# Mutating a minibinder against a Lon N-terminal domain-containing protein

The target was a Lon N-terminal domain-containing protein from Planctomycetota.

Target sequence: MFGTGSRACTKRLKRPSVEVRTAKRSPANEFIVHLSGTPIIRAMGETIRVNFSRPLPVFPLPNVILLPHAVLPLHIFEERYRQMVDQSLDGSGQIALATFADQESQWRSEYDGTPKLRPIVCVGQIVQHEGLPDGRHNILVHGVCRARILDMDEPDEDRLYRCATLSPIEVSDEPPSGLEDVREKLRSIMQHDRLRRLRSIETVREWFDRDDIPTHALLELIGFTIVKQHDTQYDLLAEPDARRRAEVIVRELCDLECLVRRAEKQKPECWPKGMSWN

Starting binder sequence: GDDDLDDLLRLILRLFLIIYGNAPPDVTDDEVIERVVDDVNEVFDGELTEEQKEQIREILRFLVEKYKELHRRGNIVLWRNLTEEERERFRRQ

Here is the predicted structure of the unmutated complex.
Amino acid sequence: MFGTGSRACTKRLKRPSVEVRTAKRSPANEFIVHLSGTPIIRAMGETIRVNFSRPLPVFPLPNVILLPHAVLPLHIFEERYRQMVDQSLDGSGQIALATFADQESQWRSEYDGTPKLRPIVCVGQIVQHEGLPDGRHNILVHGVCRARILDMDEPDEDRLYRCATLSPIEVSDEPPSGLEDVREKLRSIMQHDRLRRLRSIETVREWFDRDDIPTHALLELIGFTIVKQHDTQYDLLAEPDARRRAEVIVRELCDLECLVRRAEKQKPECWPKGMSWN
Amino acid sequence: GDDDLDDLLRLILRLFLIIYGNAPPDVTDDEVIERVVDDVNEVFDGELTEEQKEQIREILRFLVEKYKELHRRGNIVLWRNLTEEERERFRRQ
């Protein structure tokens, strides 16, 4: 999935599990969204099913929170998580991406232990995998859905990673509908002159023109792309109501537009010579 | 004061977080830096001098090094935060 432009990655490998844009281990078509390019959601009519009657592996992820529909490339190096990936690929390929409950644990994710986790996770599907000679992994994880941790199975001598029993928190099994007013409002905000000038969010503007991206998925992709404050990212993950998530995204975009407006008043000719850090 | 450049620095940081946090593994740190410089330059109608762009690059190099420090401490596990040696092992050739 490493093509340029707006196309899905179609690079062929010699193994079936790594040569297609669709899910390697699911009967549903699954697509990878390239963060630097156009999202690959063309087979969105296919669904990824999660079996909530069985625990899923838990992968605590510092400083990054995955949302449904988004794709997150991960490098897996810790022994416990190498085992997790190996065993997950033999099964559903699904893992729960969790967030540390306190800020200090986020900075100590390499340390031994099982720090407390925040209650809401993103269930992700491994959609691309590259095994390395030393047993490490490179994976692409496609966000599937929001879930609450009900119970945690701690590691033992044979299983080095945590597993959790999960419950879905989505309001309905069906994708949210009736969001056309939200889509038009967001399109209008993205068209504002100060935001249009920013190439860094040009891909987000292009998504509004895609017929194959439904609004509920668009909201997730916009939130994942532009909201980088960790607590706000978690608030988006923990909020099952698409309209409430849209309110957060509107606020974030308006704040960005306002910041551009204030920053442009700091005229370059008035900059201190030799501007330094501190 | 108004020469503190607070809003400019906040804008630089916010754009950095968006661009760096979303850059695919094959985008270099220098490419991220230039994308942020380009956006800031657009805010000023393309009128930044090379000296002014270099001031912004120095800020961005500092931010990149802080993110790499966080990665080495195990706080960020993204492909983007790999060392150059690690990246070379993952190149597809």

Each effect described here came from scoring a modelled interface, so structures and outcomes alike were computed, not measured.

## 1. F44E

Predicted affinity decreased sharply with F44E. In the baseline, the best design so far, binder F44 in helix 2 lay against target E264, Q266, P268 and W271. The mutant could not be placed reliably on the target. Glutamate probably failed to replace the ring's nonpolar packing, and may have been repelled by E264.

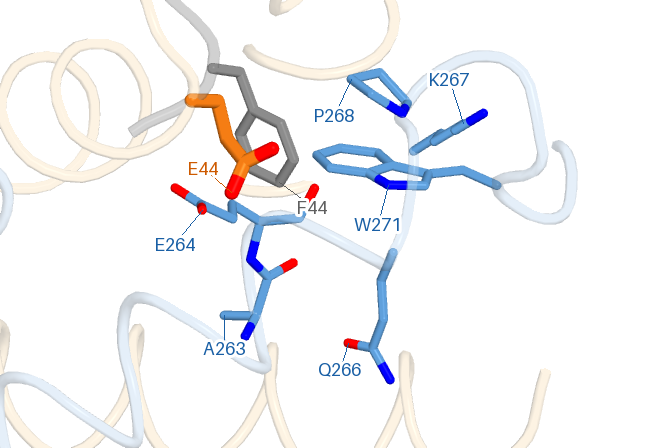
F44E overlaid on the baseline pose near target E264, Q266, P268 and W271, with the old side chain gray, the new one orange and target residues blue. These views use one predicted model apiece and draw its polar contacts as dashes; only those that persist from model to model count as bonds in the text.

## 2. D39E and F44Y

The calculation strongly disfavored D39E with F44Y, and the binding pose became uncertain. Binder D39, also in helix 2, had touched target L198 and hydrogen-bonded to the R199 backbone and to S200. A longer acid might have missed those bonds, or tyrosine's hydroxyl might have fitted poorly at position 44. Either could have been responsible.

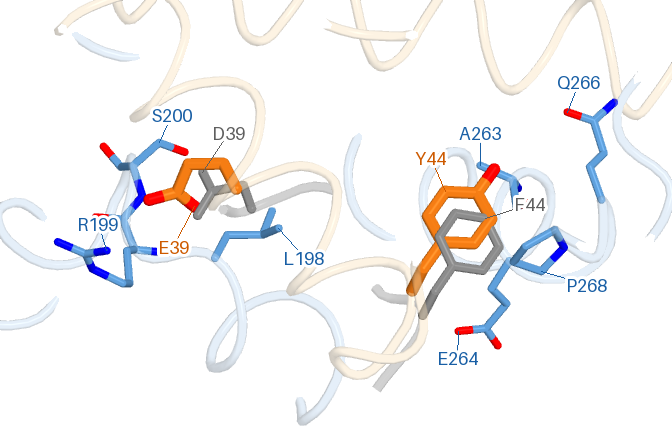
D39E and F44Y overlaid on the baseline pose near target L198, R199, S200, E264 and P268.

## 3. L8F and L11F

Together, L8F and L11F in helix 1 were predicted to be very damaging. Binder position 8 still met target W271 but lost its backbone hydrogen bond to Q266, while position 11 added V260 to its contacts with L259 and A263. The pose shifted, separating binder R10 from target L259 and binder E42 from target R197. The combined bulk may have displaced the helix.

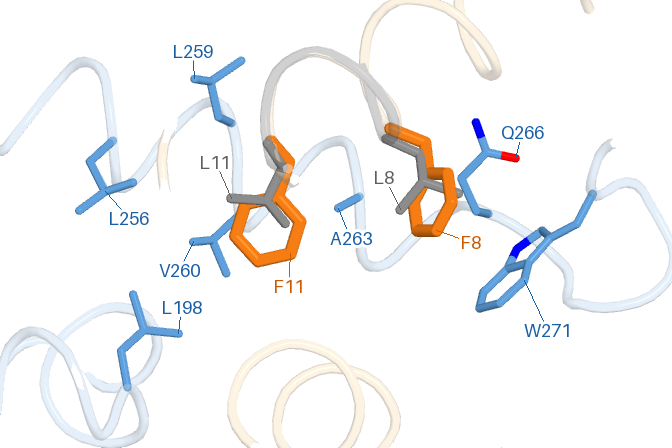
L8F and L11F with target L259, V260, A263, Q266 and W271.

## 4. R92K

R92K was predicted to be harmless, and the baseline was retained. Neither residue made lasting target contact from this position in binder helix 4. The swap also preserved the positive charge, so the interface probably had little to respond to.

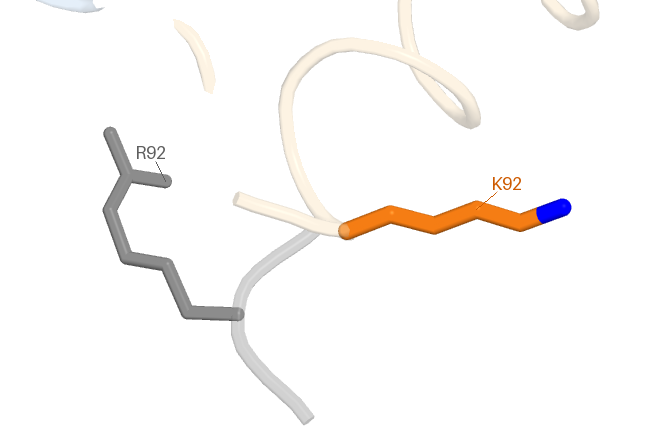
R92K with the old binder overlaid on the new pose and no target residue near enough to draw.

## 5. F44N

The F44N mutant was far inferior by the score and had no dependable pose. Asparagine is uncharged, so repulsion alone could not explain the losses at binder position 44. A likelier common cause was a more polar group replacing phenylalanine beside target P268 and W271.

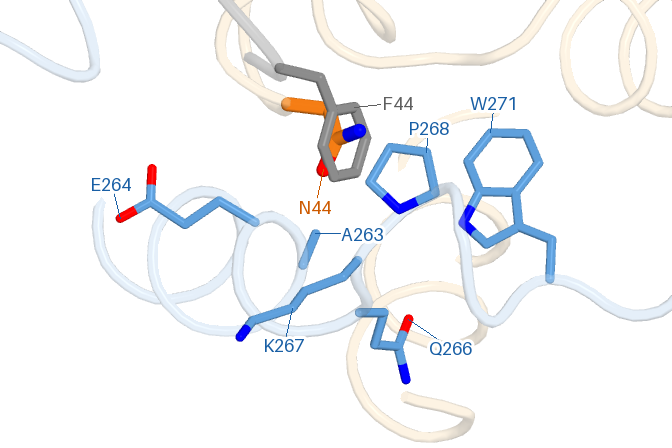
F44N overlaid on the baseline pose near target E264, Q266, P268 and W271.

## 6. L11I and L78I

L11I with L78I was predicted to be tolerated, without displacing the baseline. Binder I11 kept leucine's contacts with target L259 and A263, and loop position 78 only grazed the target either way. Binder V43 and F44 gained contact with target A263, while binder L8 lost its hydrogen bond to target Q266. Preserving size and hydrophobicity apparently kept these shifts in balance.

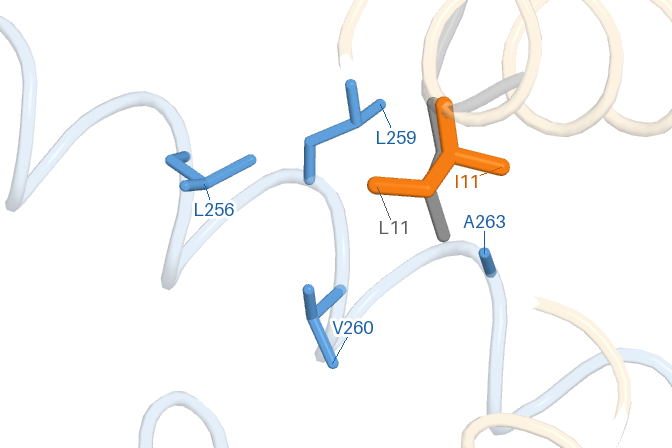
L11I with target L256, L259, V260 and A263.

## 7. D7A and I18Q

Predicted affinity decreased with D7A and I18Q, both in helix 1. Binder A7 still touched target R262 and A263 but could not form aspartate's salt bridge to R262, which binder D6 took up. Binder Q18 hydrogen-bonded to the target S200 backbone and rested on I226, where isoleucine had made only glancing contact. Losing the original salt bridge or partly burying a polar amide could have outweighed these gains.

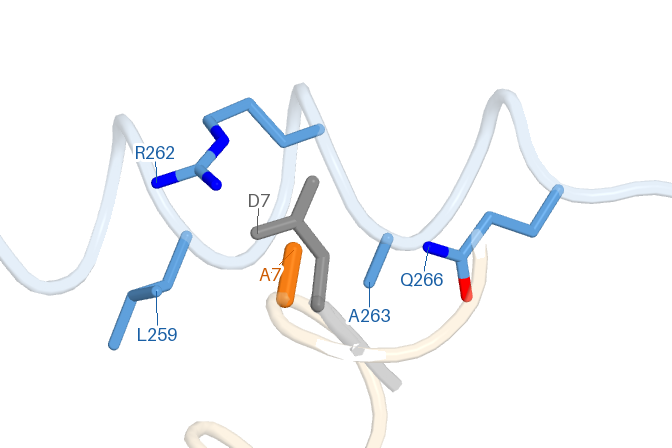
D7A with target L259, R262, A263 and Q266.

## 8. I59V

The calculation favored I59V, which became the new baseline. This residue in binder helix 3 lay against target W277 both before and after. Valine, one carbon smaller and still hydrophobic, may have accommodated the tryptophan more easily, though the unchanged contacts did not explain the gain.

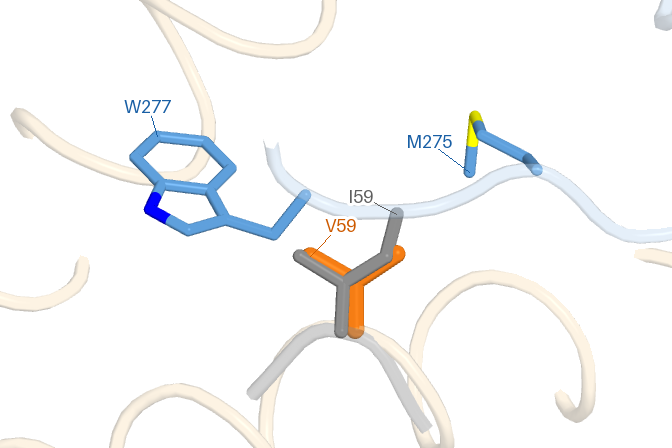
I59V with target M275 and W277.

## 9. V43L

V43L left predicted affinity essentially unchanged and was not kept. In binder helix 2, the longer side chain exchanged target V260 for A263 while staying against E264. Binder L8 and L15 also reached target A263 and L198, respectively. This patch seemed to accept either aliphatic residue.

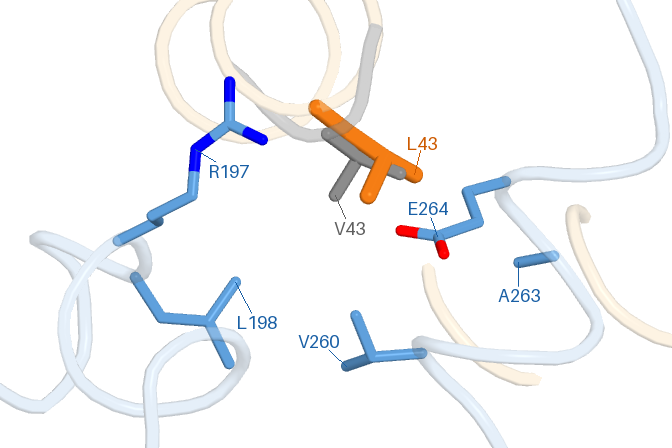
V43L with target V260, A263 and E264.

## 10. N75Y

By the score, N75Y was level with the baseline, which stayed. Binder loop residue N75 had touched target E78, S109 and E110, hydrogen-bonding to S109. Tyrosine lay against target W107 instead, the pose moved, and binder L70 lost its own W107 contact. Aromatic packing may have roughly offset what was given up.

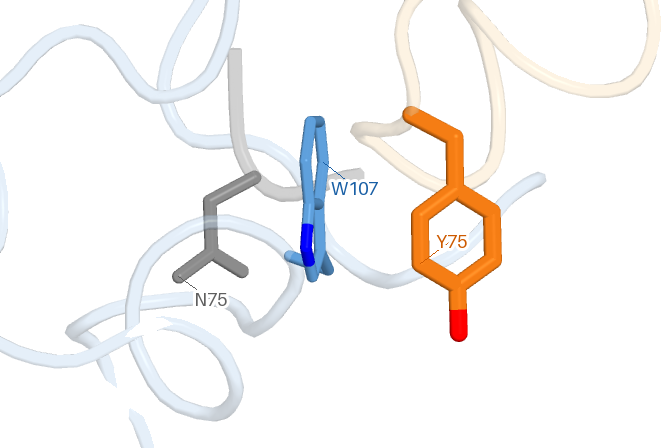
N75Y beside target W107, with the old binder overlaid on the new pose.

## 11. L5D

L5D was predicted to be neutral and was set aside. Near the binder's N-terminus, L5 had covered target Q266, W271 and P272, whereas D5 made only a backbone hydrogen bond to Q266. The lost packing cost surprisingly little, perhaps because this loop could rearrange and expose the acid to water.

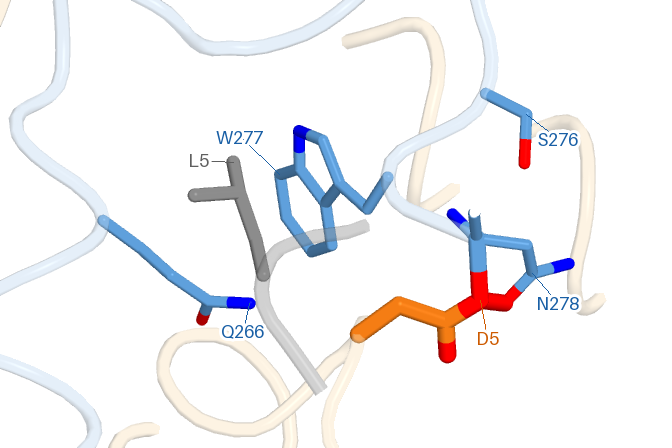
L5D near target Q266, S276 and W277, with the old binder overlaid on the new pose.

## 12. A23L

The calculation was indifferent to A23L, so alanine remained. Neither side chain in this binder loop engaged the target consistently, and the added hydrophobic surface apparently found no partner. Neighboring binder N22 lost its hydrogen bond to target K228 at no evident cost.

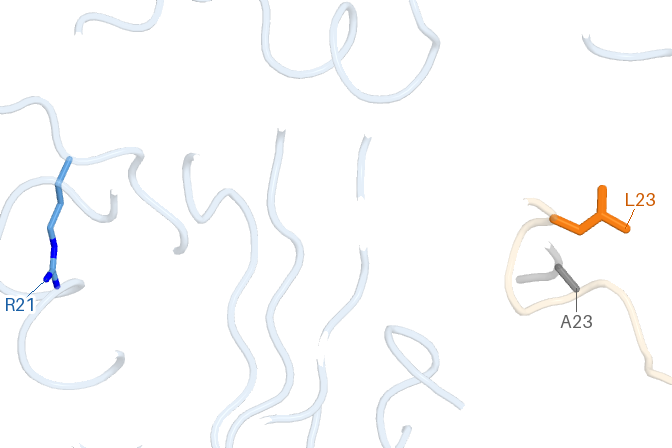
A23L with target R21.

## 13. F62K and R73H

Predicted affinity increased with F62K and R73H, and both helix 3 mutations entered the baseline. Binder F62 had by then no stable target contact, and K62 merely brushed target S276 and W277. Binder R73 had shared a backbone hydrogen bond with target S109, whereas H73 packed against S109 and E110. Binder L15 and E42 also gained packing on target L198 and R197, respectively. Histidine's compact ring may have suited the target loop, but neither mutation was tested alone.

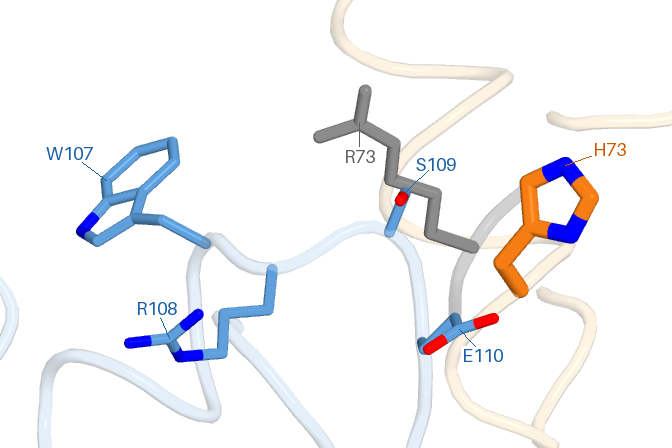
R73H with target W107, R108, S109 and E110.

## 14. L11F and I76F

L11F with I76F was predicted to be tolerated but brought no advantage, and neither was kept. Binder F11 added target L198 to L259, V260 and A263, while binder R14 lost its salt bridge and hydrogen bond to target E252. Binder loop residue F76 retained target L61 and P62, trading F59 for V64 and L74. Extra packing may have balanced the polar losses. The result hinted that mutant 3 had suffered from L8F or from pairing two rings, although the baselines differed.

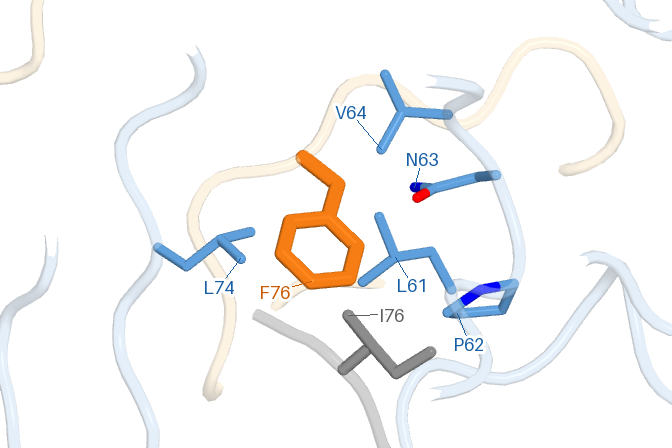
I76F near target L61, P62, V64 and L74, with the old binder overlaid on the new pose.

## 15. I76V and V77E

The I76V and V77E mutant was comparable to the baseline by the score and did not replace it. The smaller binder V76 kept target F59 but lost L61 and P62. Binder E77 still touched target F77 and preserved the backbone hydrogen bond with target H75. That bond needs no particular side chain, which may explain why a charge was accepted.

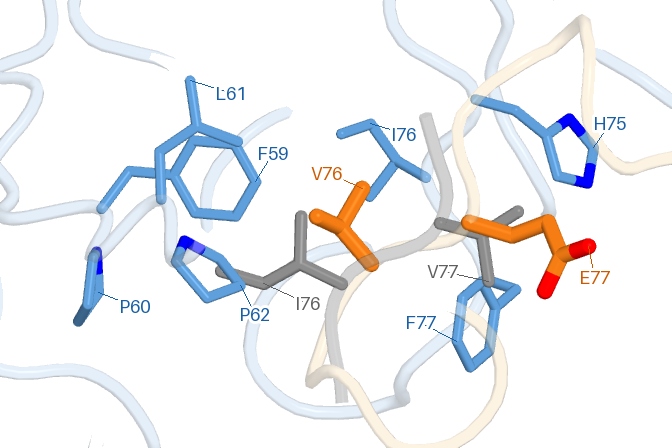
I76V and V77E with target F59, L61, P62, H75 and F77.

## What the predictions favored

The best design carried I59V, F62K and R73H. It was far superior to the start by the score, with a confidently modelled interface.

Final binder sequence: GDDDLDDLLRLILRLFLIIYGNAPPDVTDDEVIERVVDDVNEVFDGELTEEQKEQIREVLRKLVEKYKELHRHGNIVLWRNLTEEERERFRRQ

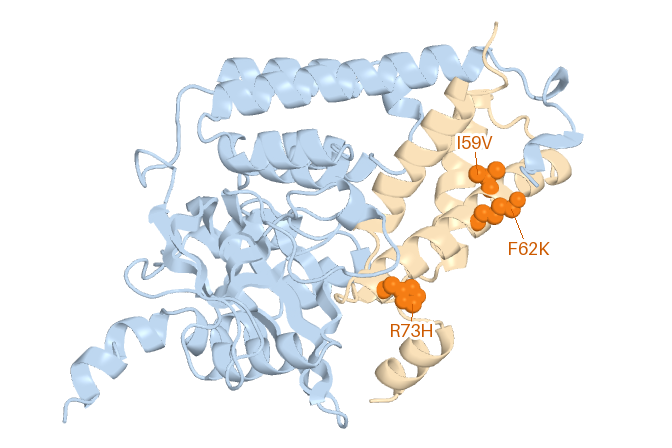
The final complex, with the target pale blue, the binder pale orange and side chains that differ from the start as orange spheres.

The predictions most clearly favored phenylalanine at binder position 44, against target E264, Q266, P268 and W271. Binder L8, L48 and I56 completed the nonpolar cover of W271. Valine was preferred to isoleucine at binder position 59, beside target W277, and binder K62 and H73 were favored as a pair, with the histidine on target S109 and E110.

Binder positions 11 and 43 accepted several hydrophobic side chains along the target helix spanning L259 to E264, as did binder position 76 near target L61 and P62 or F59. Around this packing, binder D7, R14 and D45 formed salt bridges with target R262, E252 and R197, and binder D39 hydrogen-bonded to target R199 and S200, though none was tested alone. Substitutions at binder positions 5, 23, 75 and 92 offered no predicted gain.

The changes to avoid, by these predictions, were small polar or acidic residues at binder position 44, phenylalanines at both 8 and 11, and the pairs D39E with F44Y and D7A with I18Q.